User: How does this starting nanobody sit on its target, a carrier domain-containing protein from Actinomycetes?

Target: MAQDATARTDEITEKVTSFIRERFLDGDPQGELDETTPLLEWGVLNSLNTVVLLNYVRTDLGVTVPPRKINARDLKNIRNISEMIRKIAAESAA

Starting design: EVQLAESGGGLVEPGGSLRLSCAASGRIFSIFRMGWGRQAPGKQRELVATIRIDGSTKYVDSVKGRFTISRDNAKNTVYLQMNSLKPEDTAVYYCNALANDLSGRAIYSWGQGTQVTVSS

Modelled complex:
């Protein structure tokens, strides 16, 4: 039970990281992506890519992020994005 | 796809200056990062200066204080001002971009290159 919850948490971060690396950074050839990389400041997340990311989260992770819950703080980096997804997933499980 | 067109290379004496330009075109939504790499004879290409959409820059140590990268986001153009040039700066200089297309997919691209020769 605890192992499964931990594995799901790690899996969300891994899948989001891999998606951003592959889709938005063409494999991150300079190795600059980590959990704290400032995605909004760097322009990696923009009006187009945010929609693309959230659709991926819905279709592949099963988590629908309502537009009213989207803000710059939650989209700042992978750590914050993962936390947002985990929060919404926990609300849906209740 | 992204097309990168470099210009501004040439022959210059040690201590001289050159300014490189590179314009990006094609079906581009946004260019996250632009930069310059160089490949000296017998060496591998190295990325020497980058600039992000927010204006932040990064340089390798061998060019710090001598090279200045800048960009004009409205024109999708990057510049490299090269001052105090040394024979060791002799290389083909390549424009570089990390950009997303209209579908949101990113492509990491290099231009065709422009020769810079520093010789007395």
């Amino acid at each position: 039970m605890a192992q499964d919850a931990t594995a799901r948490t790690d899996e969300i971060t891994e899948k989001v990281t891999s998606f951003i690396r592959e889709r938005f950074l063409d494999g991150d050839p300079q190795g600059e992506l980590d959990e704290t990389t400032p995605l909004l400041e760097w322009g990696v997340l923009n009006s187009l890519n945010t929609v693309v990311l959230l659709n991926y989260v819905r279709t592949d992770l099963g988590v629908t992020v309502p537009p009213r819950k989207i803000n710059a703080r939650d989209l700042k980096n992978i750590r914050n994005i993962s936390e947002m997804i985990r929060k919404i997933a926990a609300e849906s499980a209740a | 796809e992204v097309q990168l067109a470099e210009s501004g290379g040439g022959l210059v004496e040690p201590g001289g200056s050159l300014r490189l330009s590179c314009a990006a075109s094609g079906r581009i939504f946004s260019i996250f990062r632009m930069g310059w790499g160089r490949q000296a004879p017998g060496k591998q290409r190295e990325l020497v200066a980058t600039i992000r959409i927010d204006g932040s820059t990064k340089y390798v140590d061998s060019v710090k204080g001598r090279f200045t990268i800048s960009r004009d986001n409205a024109k999708n153009t990057v510049y490299l001002q090269m001052n105090s040039l040394k024979p060791e700066d002799t290389a083909v200089y390549y424009c570089n971009a990390l950009a997303n297309d209209l579908s949101g997919r990113a492509i990491y691209s290099w231009g065709q290159g422009t020769q810079v020769t520093v010789s007395s």

Expert: All structures and binding effects here come from computation, not experiment. Residues are numbered sequentially along each chain, without antibody numbering.

The binder's CDR3 lies along target residues Arg23 to Gln30, with Ala106 making a backbone-to-backbone hydrogen bond to Arg23. Binder Arg33 and Arg52 form salt bridges with target Glu32. In CDR1, binder Phe29 rests against target Asn46 and Leu48, and binder Phe32 against target Gly43 and Val44.

User: What happens with Arg52His and Arg105Tyr in the binder?

Expert: Besides its salt bridge, Arg52 packs against target Trp42, while Arg105 lies against target Arg23. The variant is more likely to bind, by the model, and becomes the template, the design that further replacements are made on and compared with. His52 hydrogen-bonds to Glu32 and still meets Trp42, Tyr105 rests on Arg23, and binder Ser56 gains a hydrogen bond to Trp42. Removing a positive charge beside Arg23 may help, but neither replacement is isolated.

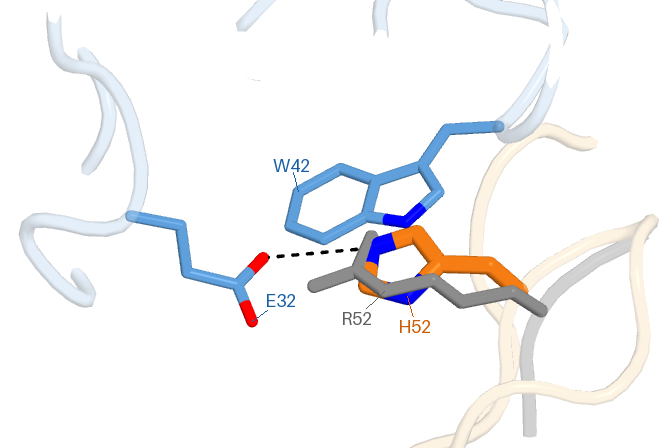
Arg52His beside target Glu32 and Trp42, with the old side chain gray, the new one orange and target residues blue. Here and below, any dashes link polar atoms that lie close in one sampled model; the text goes by what most predictions agree on, which may be fewer bonds.

User: And Arg33Trp with Leu102Ile?

Expert: Arg33 pairs with target Glu32, and Leu102 grazes target Leu48. Together the replacements are predicted to diminish binding sharply, so neither is kept. Trp33 contacts target Leu25, Glu32 and Trp42, while Ile102 still just grazes Leu48. New contacts elsewhere probably cannot make up for the lost salt bridge.

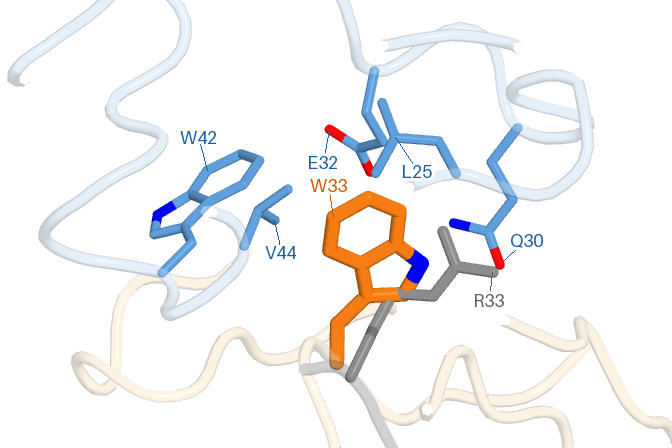
Arg33Trp with target Leu25, Gln30, Glu32, Trp42 and Val44.

User: How about returning to arginine with His52Arg, alongside Tyr105Lys?

Expert: His52 touches target Glu32 and Trp42, and Tyr105 touches target Arg23. Predicted binding is essentially unchanged, and the template stays. Arg52 restores the salt bridge, Lys105 hardly reaches Arg23, and binder Ser56 loses its bond to Trp42. Either both positions tolerate these residues or the effects cancel, which cautions against a simple charge explanation at 105.

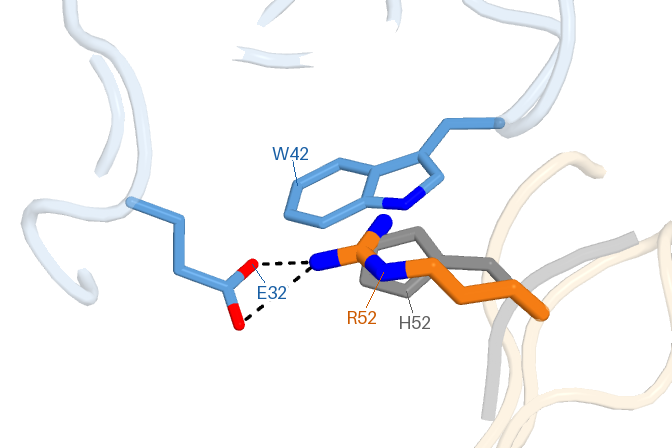
His52Arg with target Glu32 and Trp42.

User: What do Ser103Asn and Gly104Glu do?

Expert: Both original residues hydrogen-bond to target Arg23 through their backbones. By the model, this variant is far less likely to bind, and it is dropped. It has no reliable placement on the target, so its contacts cannot be read. Glycine allows backbone angles that other residues resist, and losing it may distort the loop.

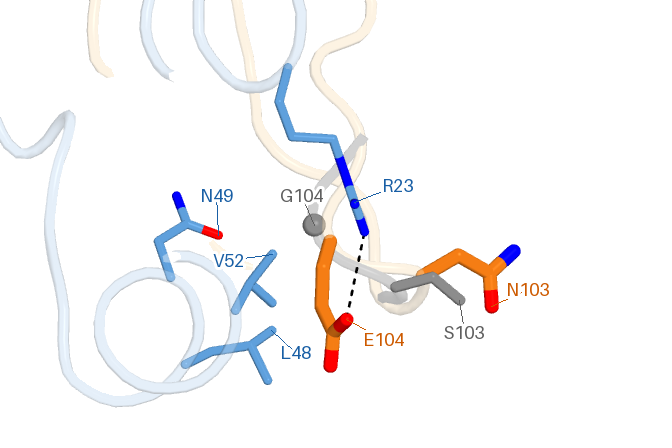
Gly104Glu and Ser103Asn with target Arg23, Leu48, Asn49 and Val52.

User: What about Phe29Tyr and Ile53Arg?

Expert: Phe29 sits against target Asn46 and Leu48, while Ile53 only brushes target Glu41, Trp42 and Gly43. The pair is predicted to boost binding, and both join the template. Tyr29 keeps the same partners, Arg53 packs against Trp42, and binder Asn100 gains a hydrogen bond to target Asn49, though binder Ser30 loses one to Asn46. Arginine's long side chain and flat charged tip suit a tryptophan ring, a plausible contribution to the shared gain.

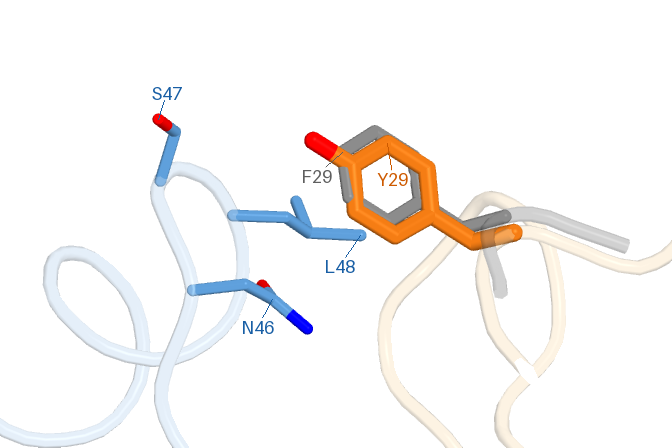
Phe29Tyr with target Asn46, Ser47 and Leu48.

User: How does Ala106Asp fare on its own?

Expert: Ala106 bonds to the backbone of target Arg23 and nestles against Phe24, Leu25 and Asp26. The replacement is predicted to diminish binding greatly and is discarded. The model finds no convincing way to dock it. A larger, negative side chain probably fits poorly beside hydrophobic residues and the target's own aspartate.

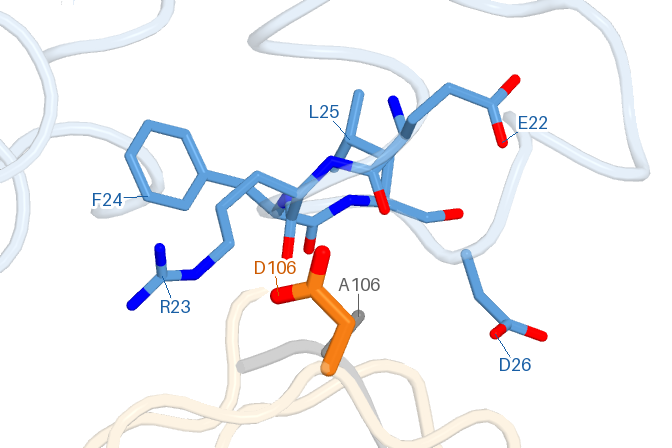
Ala106Asp, laid onto the earlier design's pose, with target Glu22, Arg23, Phe24, Leu25 and Asp26.

User: And Ser103Gly with Tyr108Leu?

Expert: Ser103's backbone bonds to target Arg23. Tyr108 lies on target Asp26 and Pro29 and hydrogen-bonds to Gln30. This variant is much less likely to bind, by the model, so the template holds. Its position on the target is uncertain. Leucine lacks tyrosine's flat ring and hydroxyl, and glycine may loosen the loop, so either could be responsible.

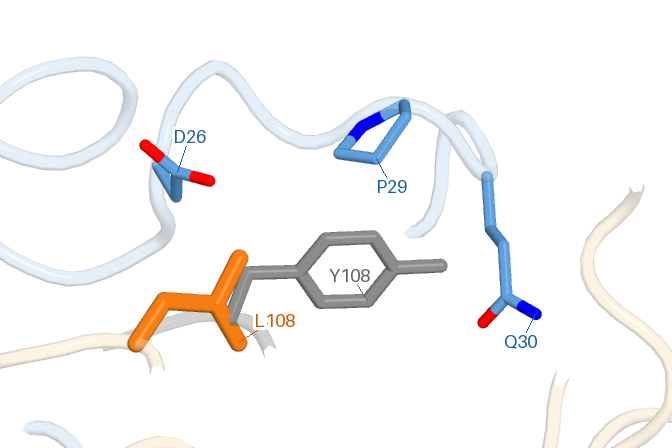
Tyr108Leu with target Asp26, Pro29 and Gln30.

User: What comes of Tyr29His with Leu102Ile?

Expert: Tyr29 covers target Asn46 and Leu48, and Leu102 skims Leu48. The prediction is diminished binding, and neither carries forward. His29 keeps Leu48 but loses Asn46, while Ile102 changes little at the interface. The smaller ring may cover this patch less well, though an effect of isoleucine on the loop cannot be excluded.

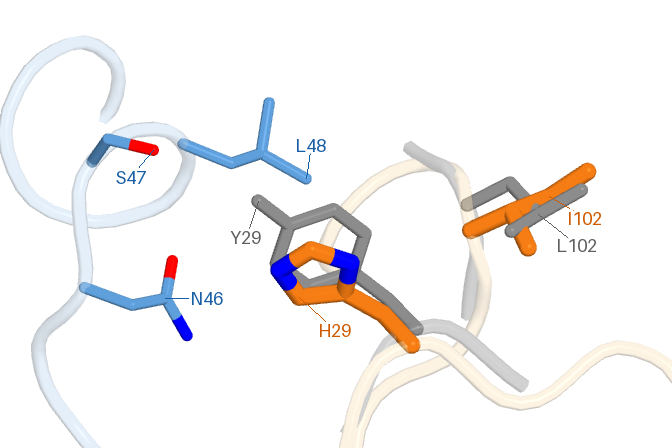
Tyr29His and Leu102Ile with target Asn46, Ser47 and Leu48.

User: What does Ser30Gly do?

Expert: Ser30 makes only glancing contact with target Gly43 and Asn46. The variant is less likely to bind, by the model, and is set aside. Gly30 has no lasting contact, and binder Asn100 loses its bond to target Asn49. Serine may steady CDR1 and its neighbors in a way that flexible glycine cannot.

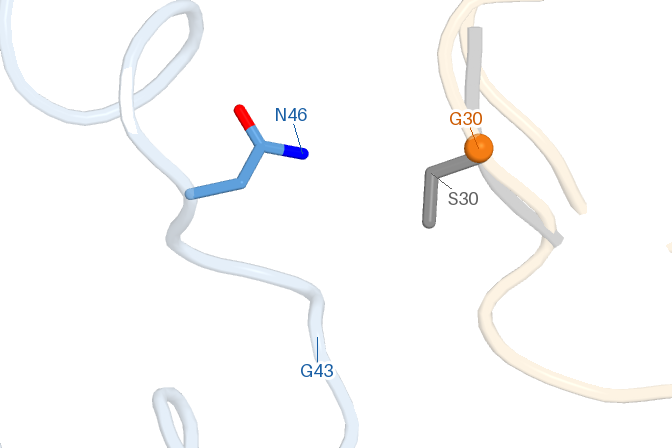
Ser30Gly with target Gly43 and Asn46.

User: How about Asp54Phe and Tyr105Pro?

Expert: Asp54 touches target Trp42 and Glu41, whose negative charge it shares, and Tyr105 rests on target Arg23. Predicted binding falls steeply, leaving the template in place. No dependable pose emerges. Proline restricts the backbone right beside Ala106 and may disrupt its pairing with the target, which could mask any benefit from removing the charge at 54.

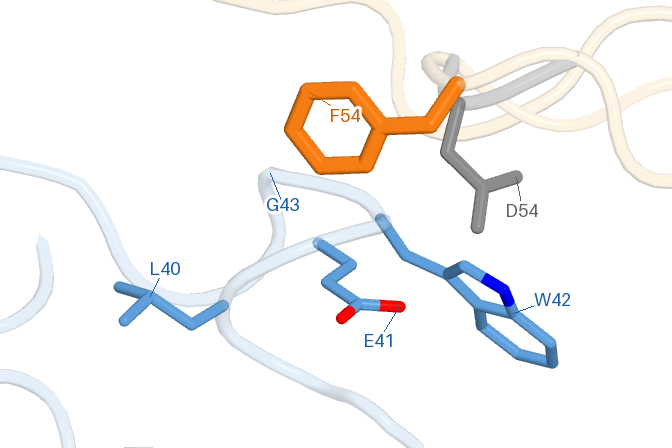
Asp54Phe, laid onto the earlier design's pose, with target Leu40, Glu41, Trp42 and Gly43.

User: What about Ala106Val?

Expert: Alanine here contacts the target from Arg23 through Asp26. Valine makes the design far less likely to bind, by the model, and is not kept. Val106 retains only Phe24, and the backbone bonds from binder residues 103, 104 and 106 to Arg23 disappear. The branched side chain seems to wedge the loop away, even though it is hydrophobic.

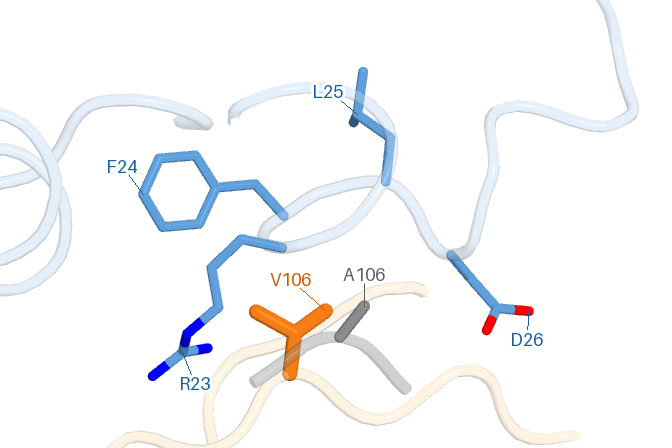
Ala106Val with target Arg23, Phe24, Leu25 and Asp26.

User: And His52Arg with Ala106Ser?

Expert: His52 meets target Glu32 and Trp42, while Ala106 sits against the target's Arg23 to Asp26 stretch. The combination is predicted to diminish binding severely, so the template stands. Arg52 regains its salt bridge. Ser106 keeps the Arg23 bond and adds one to Phe24's backbone, but no longer packs on Leu25 or Asp26, and several hydrogen bonds elsewhere vanish. Since Arg52 appears in an earlier neutral variant, serine is the likelier cause, perhaps because its hydroxyl spoils a snug fit.

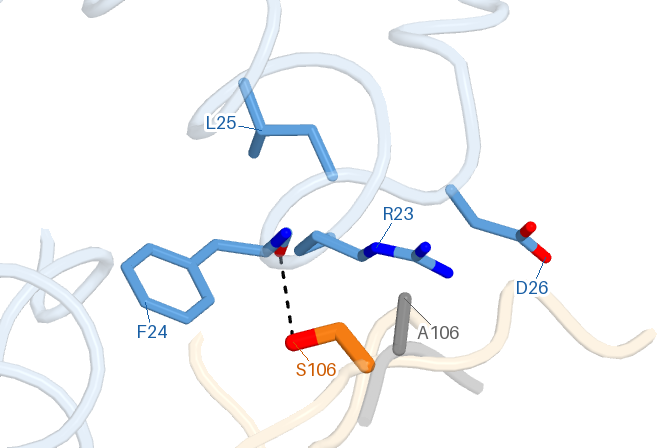
Ala106Ser with target Arg23, Phe24, Leu25 and Asp26.

User: What happens with Phe32Tyr?

Expert: In the template, binder Phe32 packs against target Leu25, Gly43 and Val44. This replacement is predicted to boost binding and is carried forward. Tyr32 keeps those contacts, adds packing on target Phe24, and hydrogen-bonds to Phe24's backbone and to Asn49. Binder Asn100 also gains a bond to target Asn46. The added hydroxyl apparently reaches polar partners while the ring stays in its hydrophobic seat.

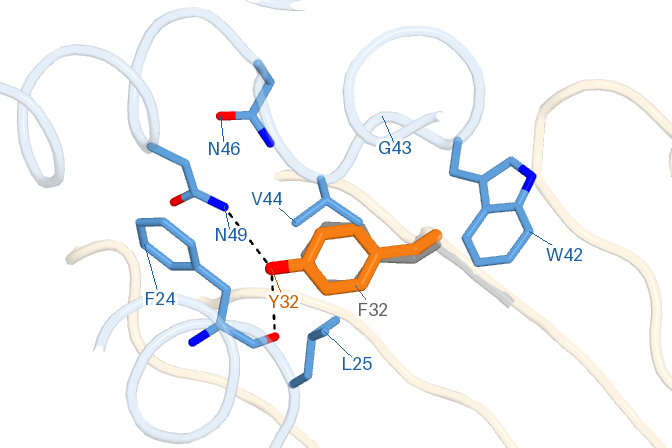
Phe32Tyr with target Phe24, Leu25, Trp42, Gly43, Val44, Asn46 and Asn49.

User: How do Ser103Gly and Ala106Leu fare?

Expert: Both original residues make backbone bonds to target Arg23, and Ala106 also touches Phe24, Leu25 and Asp26. By the model, the variant is much less likely to bind, and it is dropped. Gly103 loses steady contact, Leu106 keeps only Phe24 and Asp26, and binder Tyr32 loses its bond to Phe24. Crowding at 106 would fit the valine result, though glycine may contribute.

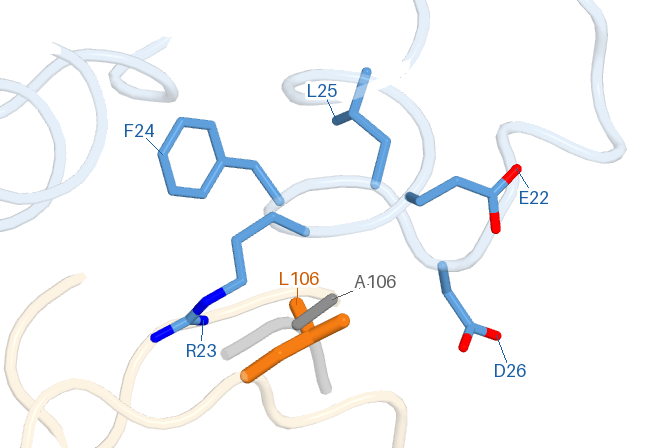
Ala106Leu with target Glu22, Arg23, Phe24, Leu25 and Asp26.

User: What about Tyr108Arg?

Expert: Tyr108 packs on target Asp26 and Pro29 and bonds to Gln30. A large drop in binding is predicted, so tyrosine stays. Arg108 forms a salt bridge with Asp26 and a hydrogen bond to target Leu25's backbone, but loses Gln30. Meanwhile, binder Tyr32 trades target Phe24 and Asn49 for Glu32 and Trp42. The new charge pair appears to come at the cost of the wider fit.

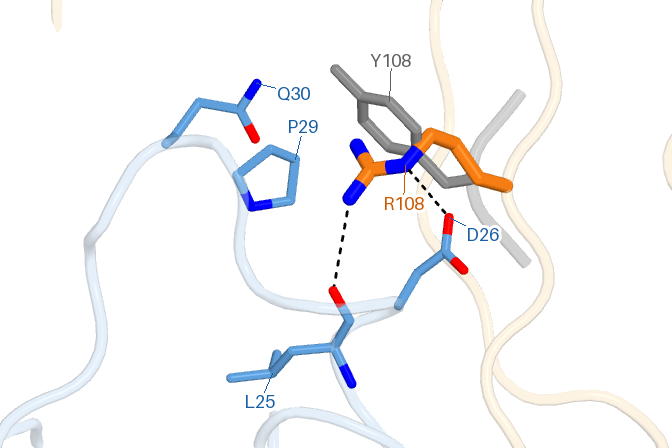
Tyr108Arg with target Leu25, Asp26, Pro29 and Gln30.

User: And His52Val with Arg53His?

Expert: Both original residues pack against target Trp42, and His52 hydrogen-bonds to target Glu32. This pair is far less likely to bind, by the model, and neither is retained. Val52 touches Trp42 but cannot bond to Glu32, and His53 swaps packing for a backbone bond to Trp42. Binder Tyr32 again leaves target Phe24, suggesting that these CDR2 residues help position the rest of the interface.

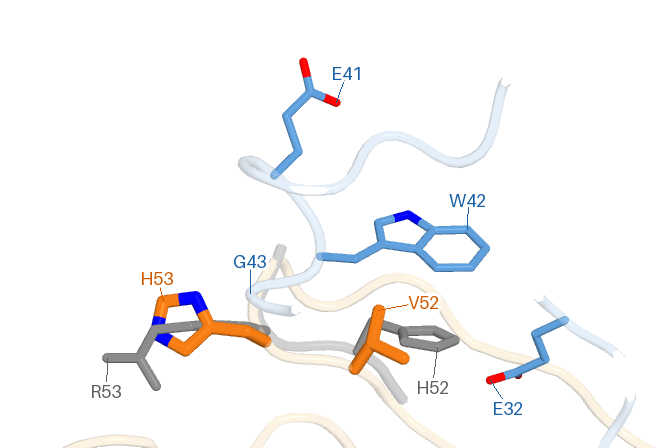
Arg53His and His52Val with target Glu32, Glu41, Trp42 and Gly43.

User: What do Tyr32Trp and Tyr105Val do?

Expert: Tyr32 packs among target Phe24, Leu25, Gly43 and Val44, bonding to Phe24 and Asn49, while Tyr105 rests on target Arg23. They are predicted to diminish binding, and the template is unchanged. Trp32 adds target Trp42 but loses Phe24 and Asn49. Val105 still touches Arg23, although binder Gly104 loses its bond there. A bigger ring probably cannot substitute for the hydroxyl, but valine may share the cost.

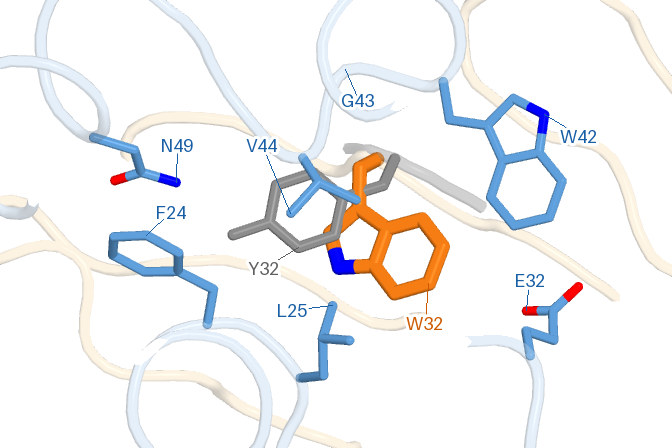
Tyr32Trp with target Phe24, Leu25, Glu32, Trp42, Gly43, Val44 and Asn49.

User: How about Tyr32Asn with Ala106Leu?

Expert: Tyr32 and Ala106 both contact target Phe24 and Leu25, and they hydrogen-bond to the backbones of Phe24 and Arg23, respectively. The model makes this variant far less likely to bind, and it is discarded. It settles into no trustworthy pose. Asparagine probably lacks the reach and packing surface of tyrosine, while leucine may crowd position 106.

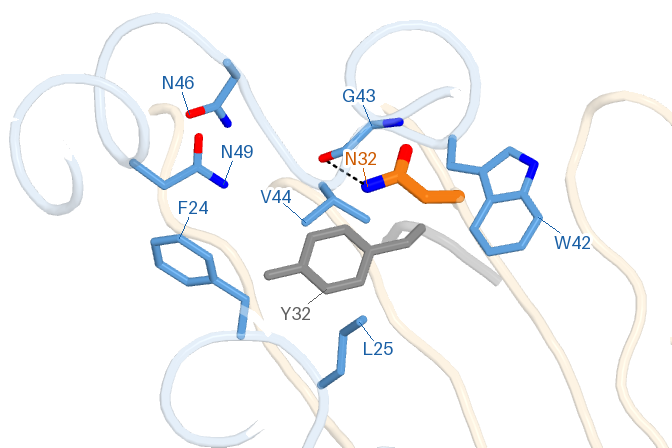
Tyr32Asn with target Phe24, Leu25, Trp42, Gly43, Val44, Asn46 and Asn49.

User: Which design is best overall?

Expert: It is the template carrying Phe29Tyr, Phe32Tyr, Arg52His, Ile53Arg and Arg105Tyr. By the model, it is far more likely to bind than the starting design, and its interface is confidently predicted.

Final design: EVQLAESGGGLVEPGGSLRLSCAASGRIYSIYRMGWGRQAPGKQRELVATIHRDGSTKYVDSVKGRFTISRDNAKNTVYLQMNSLKPEDTAVYYCNALANDLSGYAIYSWGQGTQVTVSS

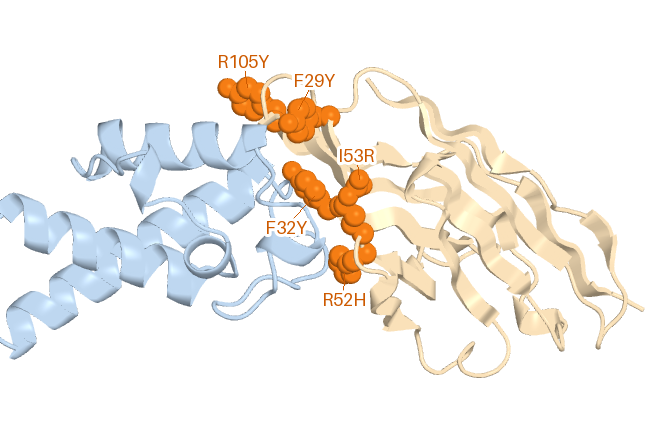
The whole final complex, with the target pale blue, the binder pale orange and side chains that differ from the start as orange spheres.

User: So what does this target want from a binder?

Expert: The predictions favor a CDR3 whose backbone lies close against target Arg23, with Ser103, Gly104 and especially a small, nonpolar Ala106. Tyrosine is favored at binder position 108, spanning target Asp26, Pro29 and Gln30, and at 32, where it combines packing with hydrogen bonds to target Phe24 and Asn49. Phe32Tyr is the only gain traced to a single replacement.

With less certainty, since these replacements come in pairs, target Glu32 favors Arg33 and a hydrogen-bond donor such as histidine or arginine at 52. Target Trp42 suits Arg53, and target Asn46 and Leu48 suit a tyrosine or phenylalanine ring at 29.

The predictions argue against larger or polar residues at 106, glycine at 30, and probably proline at 105 or other changes that reshape CDR3's backbone. They also disfavor adding a salt bridge or hydrogen bond at the expense of the surrounding fit.